The binder covered a patch of strands and neighbouring loops on MreC, a cell shape-determining protein, here from a marine sediment metagenome. This surface mixed hydrophobic side chains with polar groups, and the 91-residue minibinder met it mainly through helix 1, assisted by helices 2 and 4. Nothing was measured: all structures and outcomes were computational predictions.

Target sequence: MIPSLVISREPGNWFNSVIIDRGRADGVKENMAVATYYGLVGRVVSVDSHTAKVLLILDQRSAVGGMIQRSRDIGVVKGSESNYCYMEYLSHDADIKINDIVITSGLGSIFPKGIKIGRVVGVEKEKHALFQDVLIRPEVDFTKLEEVFVVKKPE

Starting binder: SDDDDEDIKKIKKVAQKVLALVVILKYEGPSEEEQEKKLRKLLKDNSGLSDGEIDVVVDVALDFIKHGGDDKLNEFYKDLVSLLSFFKDSQ

Each mutant was compared with its parent sequence, the best design up to that point.

## Mutant 1: L73->V

Binder L73, on helix 4, rested against target Y89. With L73->V, the binder was predicted to bind about as before, and the substitution was not kept. Valine still reached Y89, so a shorter hydrophobic side chain apparently sufficed.

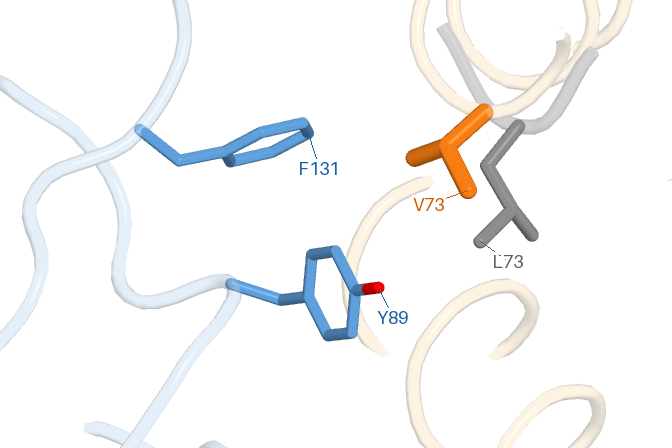
L73->V beside target Y89 and F131, with the old side chain gray, the new one orange and target residues blue. In every panel, a dashed line is a polar contact in that particular model; the discussion ignores those that don't recur across predictions.

## Mutant 2: Y27->D

On helix 1, binder Y27 lay against target R61, A63 and K78, hydrogen bonding to that lysine. For the binder carrying Y27->D, modelled association was disfavored relative to the parent sequence. Aspartate kept A63 and formed a salt bridge with target R43, which probably could not replace the ring's packing and the lost hydrogen bond.

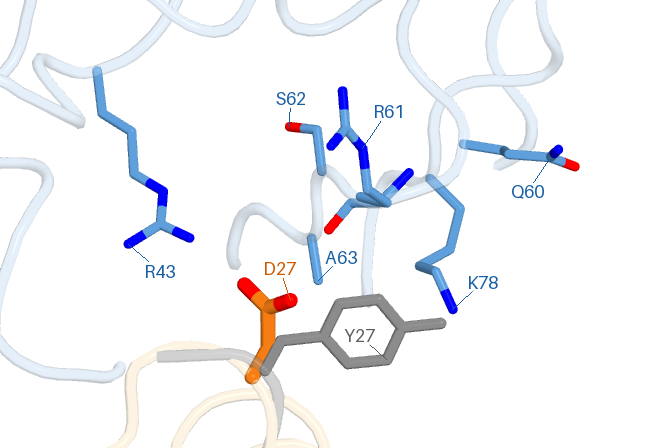
Y27->D among target R43, R61, A63 and K78.

## Mutant 3: Q16->N

Binder Q16, on helix 1, hydrogen bonded to the backbone of target I74 and Y89. Once Q16->N was introduced, the design became a weaker binder in the prediction. Asparagine held only Y89, and binder I24 traded target L107 for A63 and V64. One methylene shorter, asparagine probably could not bridge the backbone sites.

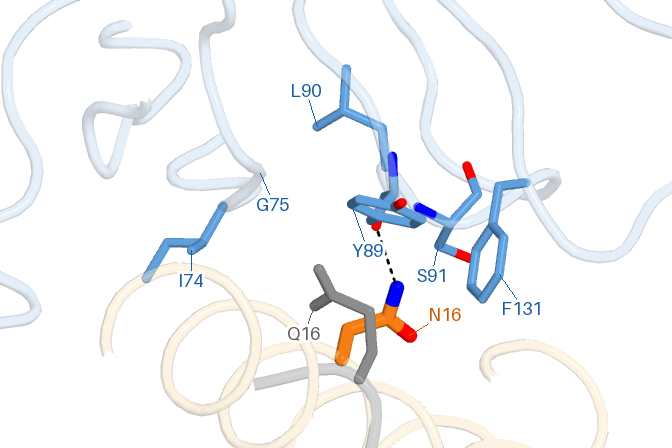
Q16->N near target I74 and Y89.

## Mutant 4: A20->V

Binder A20, on helix 1, only grazed target I74, V76 and L107. The A20->V mutant's predicted affinity rose above that of the parent sequence, which it replaced. Valine settled onto target I74, G75 and V76, although binder L21 lost target L107 and binder I24 lost target V76. The added methyl groups likely filled spare room over the strand.

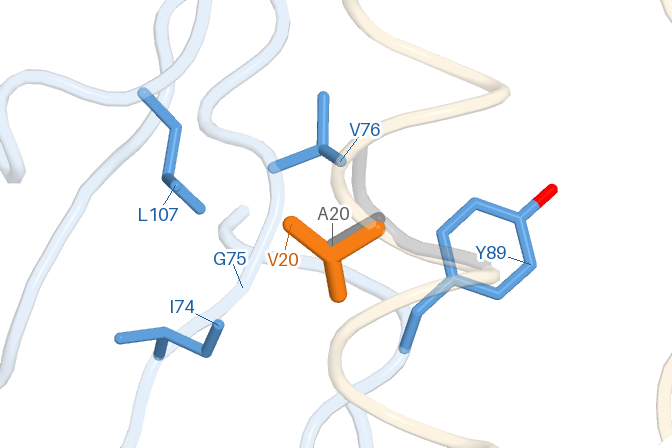
A20->V facing target I74, G75 and V76.

## Mutant 5: I11->V, Q16->N, Y27->A, E75->Q

Binder Q16 bonded to the target backbone and Y27 engaged target R61, A63 and K78, while I11 and E75 had no lasting contact. For this mutant, computed affinity declined. Asparagine again lost target I74, alanine scarcely reached the surface, and V11 and Q75 stayed uninvolved. The losses at 16 and 27 were the likeliest causes.

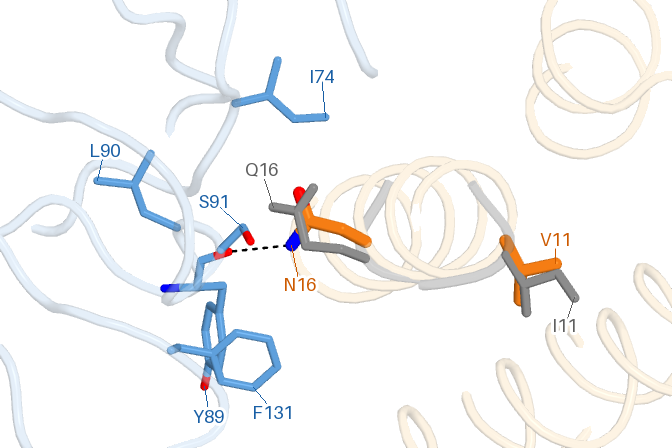
Q16->N and I11->V, with target I74 and Y89.

## Mutant 6: L25->Y, E28->Y, L73->F, K78->E

Binder E28, on helix 1, hydrogen bonded to target S109 and touched G108 and I110. Binder L25 brushed target G108, L73 met target Y89, and binder K78 met target L130. Together, the substitutions were a predicted downgrade to binding.

Y25 now leaned on target G108, and F73 and E78 kept their partners. Y28 lay on target R43 and I110 without bonding to S109, and binder K38 let go of the loop containing S109. Losing that polar grip plausibly outweighed the new packing.

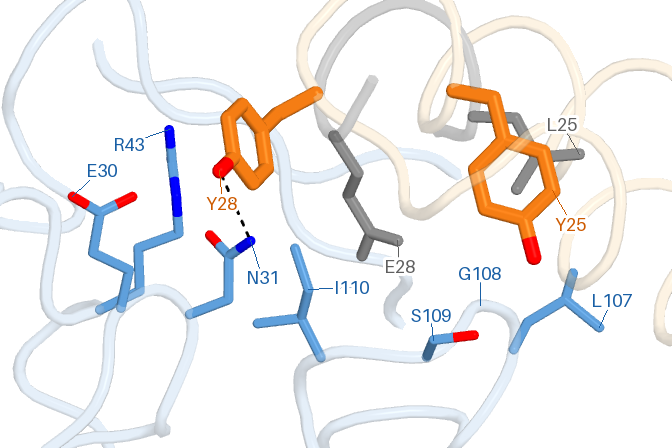
E28->Y and L25->Y near target R43, G108, S109 and I110.

## Mutant 7: K13->N

Binder K13, on helix 1, made no persistent target contact. With K13->N, the binder was expected to hold the target much as before, and lysine stayed. Asparagine found no partner either, consistent with a position outside the interface.

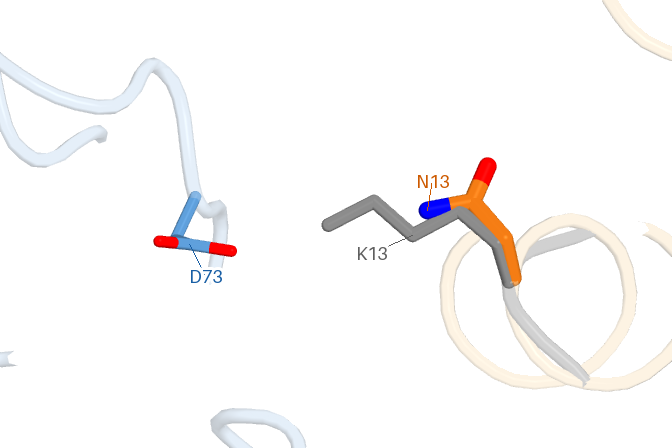
K13->N with target D73.

## Mutant 8: L19->V

Binder L19, on helix 1, sat against target Y89 and F131. For the binder carrying L19->V, predicted association was on par with the parent sequence, which was retained. Valine reached only Y89, but binder Q16 picked up F131, perhaps compensating.

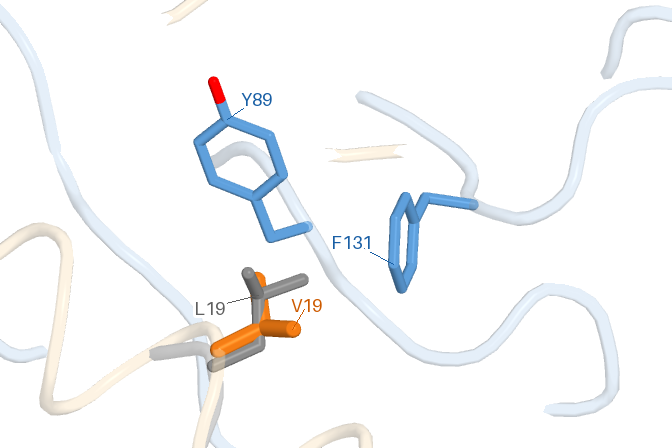
L19->V beside target Y89 and F131.

## Mutant 9: I24->V, E28->Y, Y77->L, K78->V

Binder I24 covered target G65 and L107, and E28 held the target's S109 loop. Binder Y77 and K78 shared target L130, with Y77 also on F131. Once these substitutions were introduced, the design became a far weaker predicted binder.

L77 kept its partners, but both valines largely fell out of contact. Y28 exchanged S109 for broader packing and a hydrogen bond to the target's A63 backbone. Thinner packing at 24 and 78 probably compounded the loss of S109.

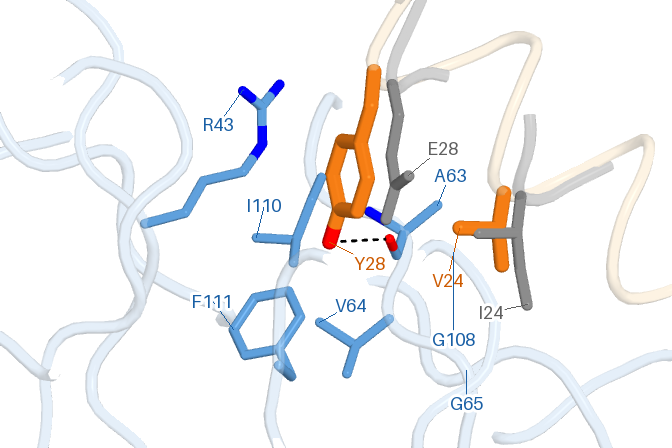
E28->Y and I24->V near target R43, A63, G65 and I110.

## Mutant 10: K17->H, V23->I, K38->E, L73->Y

Binder K17 touched target I74, V23 touched target V76 and Y89, and L73 also met Y89. On helix 2, K38 lay against target G108 and S109, bonding to the G108 backbone. This mutant's modelled affinity climbed above that of the parent sequence, and all four substitutions were carried forward.

H17, I23 and Y73 kept the same partners, E38 retained only packing against G108, and binder L21 regained target L107. Larger side chains may have fitted more snugly around Y89, but the contacts did not clearly explain the gain, and no substitution could be credited alone.

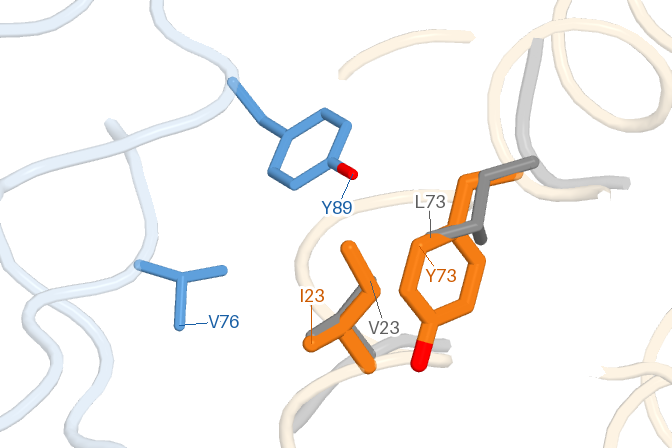
V23->I and L73->Y with target V76 and Y89.

## Mutant 11: L21->M

Binder L21, on helix 1, leaned on target L107. For the L21->M mutant, predicted affinity held steady, and leucine remained. Methionine made the same contact, presumably because it is similarly sized and hydrophobic.

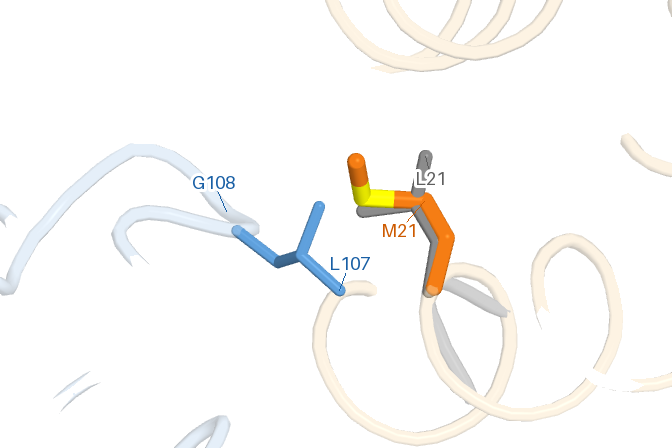
L21->M beside target L107 and G108.

## Mutant 12: L19->I, L21->A, Y27->L, L42->Y

Binder L19 met target Y89 and F131, and Y27 spanned target R61, A63 and K78. Binder L21 touched target L107, which L42 only skimmed. This combination amounted to a large downgrade in computed binding.

A21 and Y42 both contacted L107, but I19 lost F131 and L27 kept only A63. Removing the tyrosine was a likely contributor, since leucine offers neither its reach nor its hydroxyl.

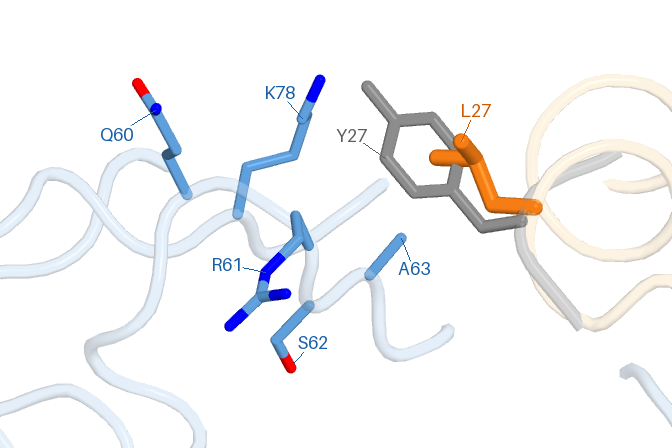
Y27->L among target R61, A63 and K78.

## Mutant 13: Q16->V, H17->E, E28->F, E34->R

Binder Q16 bonded to target I74 and Y89, H17 touched I74, and E28 and E34 both engaged target S109. With these substitutions, the binder was predicted to bind far more loosely.

E17 kept I74, while V16 and F28 found packing partners but lost the hydrogen bonds, and binder Y27 swapped target K78 for R43. R34 bonded to the S109 backbone but approached the positive charge of target K153. Lost polar anchors, perhaps with charge repulsion, could explain the drop.

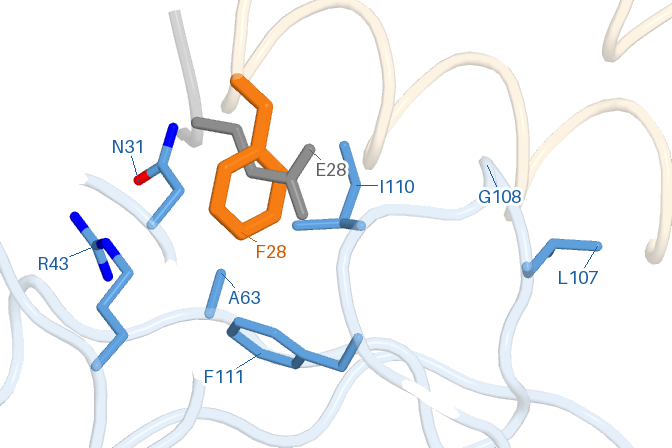
E28->F near target N31, R43, I110 and F111.

## Mutant 14: Q16->S, H17->N, E38->Y, Y77->V

Binder Q16 and H17 engaged target I74, with Q16 also bonding to Y89. Binder E38 touched target G108, and Y77 covered target L130 and F131. For this mutant, modelled association was strongly disfavored relative to the parent sequence.

Y38 added target S109, but S16, N17 and V77 hardly reached the surface. Shortening side chains on helices 1 and 4 together probably loosened both.

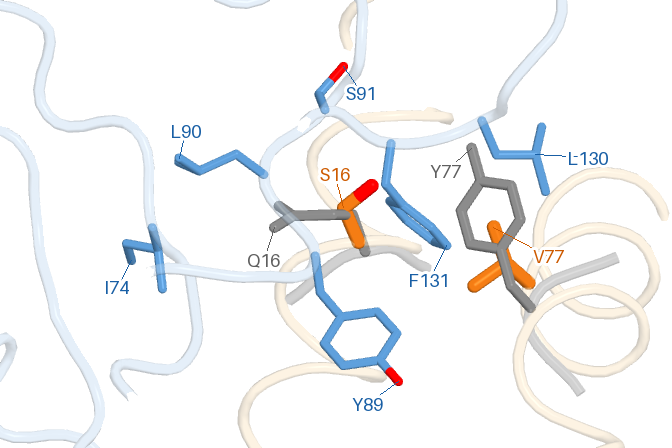
Q16->S and Y77->V with target I74, Y89, L130 and F131.

## Mutant 15: L21->K, I23->R, Y27->W, E28->F

Binder L21 met target L107, I23 met target V76 and Y89, and Y27 and E28 bonded to target K78 and S109, respectively. Once these substitutions were made, the design became a much weaker binder in the prediction.

K21 nearly left L107, and R23 placed a charge against V76 and Y89. W27 bonded to the target's R61 backbone but lost K78, while F28 lost S109. Charges on hydrophobic patches and the missing bonds probably both hurt.

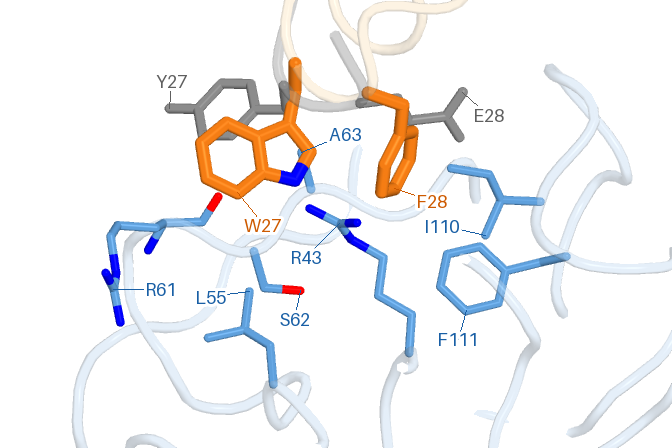
Y27->W and E28->F near target R43, R61, A63 and I110.

## What the target wants

The best design was mutant 10, carrying K17->H, A20->V, V23->I, K38->E and L73->Y. It was predicted to bind better than the start, with a confidently modelled interface.

Final sequence: SDDDDEDIKKIKKVAQHVLVLVIILKYEGPSEEEQEKELRKLLKDNSGLSDGEIDVVVDVALDFIKHGGDDKYNEFYKDLVSLLSFFKDSQ

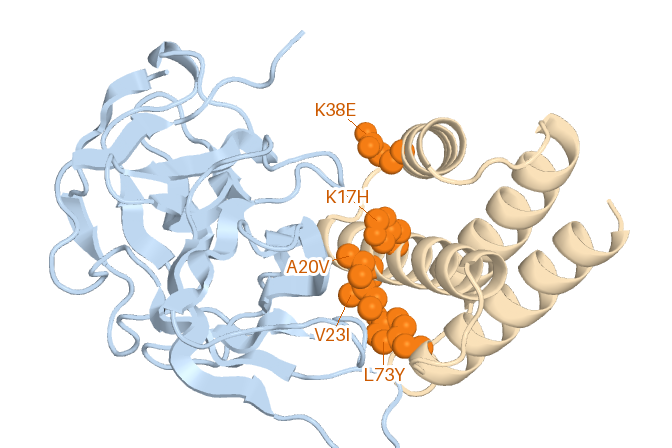
The final complex, with the target pale blue, the binder pale orange and side chains changed from the start as orange spheres.

The predictions favored a helix 1 with a hydrophobic middle between polar anchors. The anchors were glutamine at 16 for the backbone of target I74 and Y89, tyrosine at 27 for target R61, A63 and K78, and glutamate at 28 for target S109, though position 28 was only changed in combinations. Between them, valine at 20 gave the only gain traceable to one substitution, while hydrophobic residues at 19, 21, 23 and 24 completed the face. On helix 4, Y73 covered target Y89, and Y77 covered target L130 and F131.

Conservative substitutions at binder positions 19, 21 and 73 were tolerated. The predictions disfavored shortening Q16 or replacing Y27, as well as combinations that put an aromatic ring at 28, shrank 24 or 77, or placed charges at 21 and 23.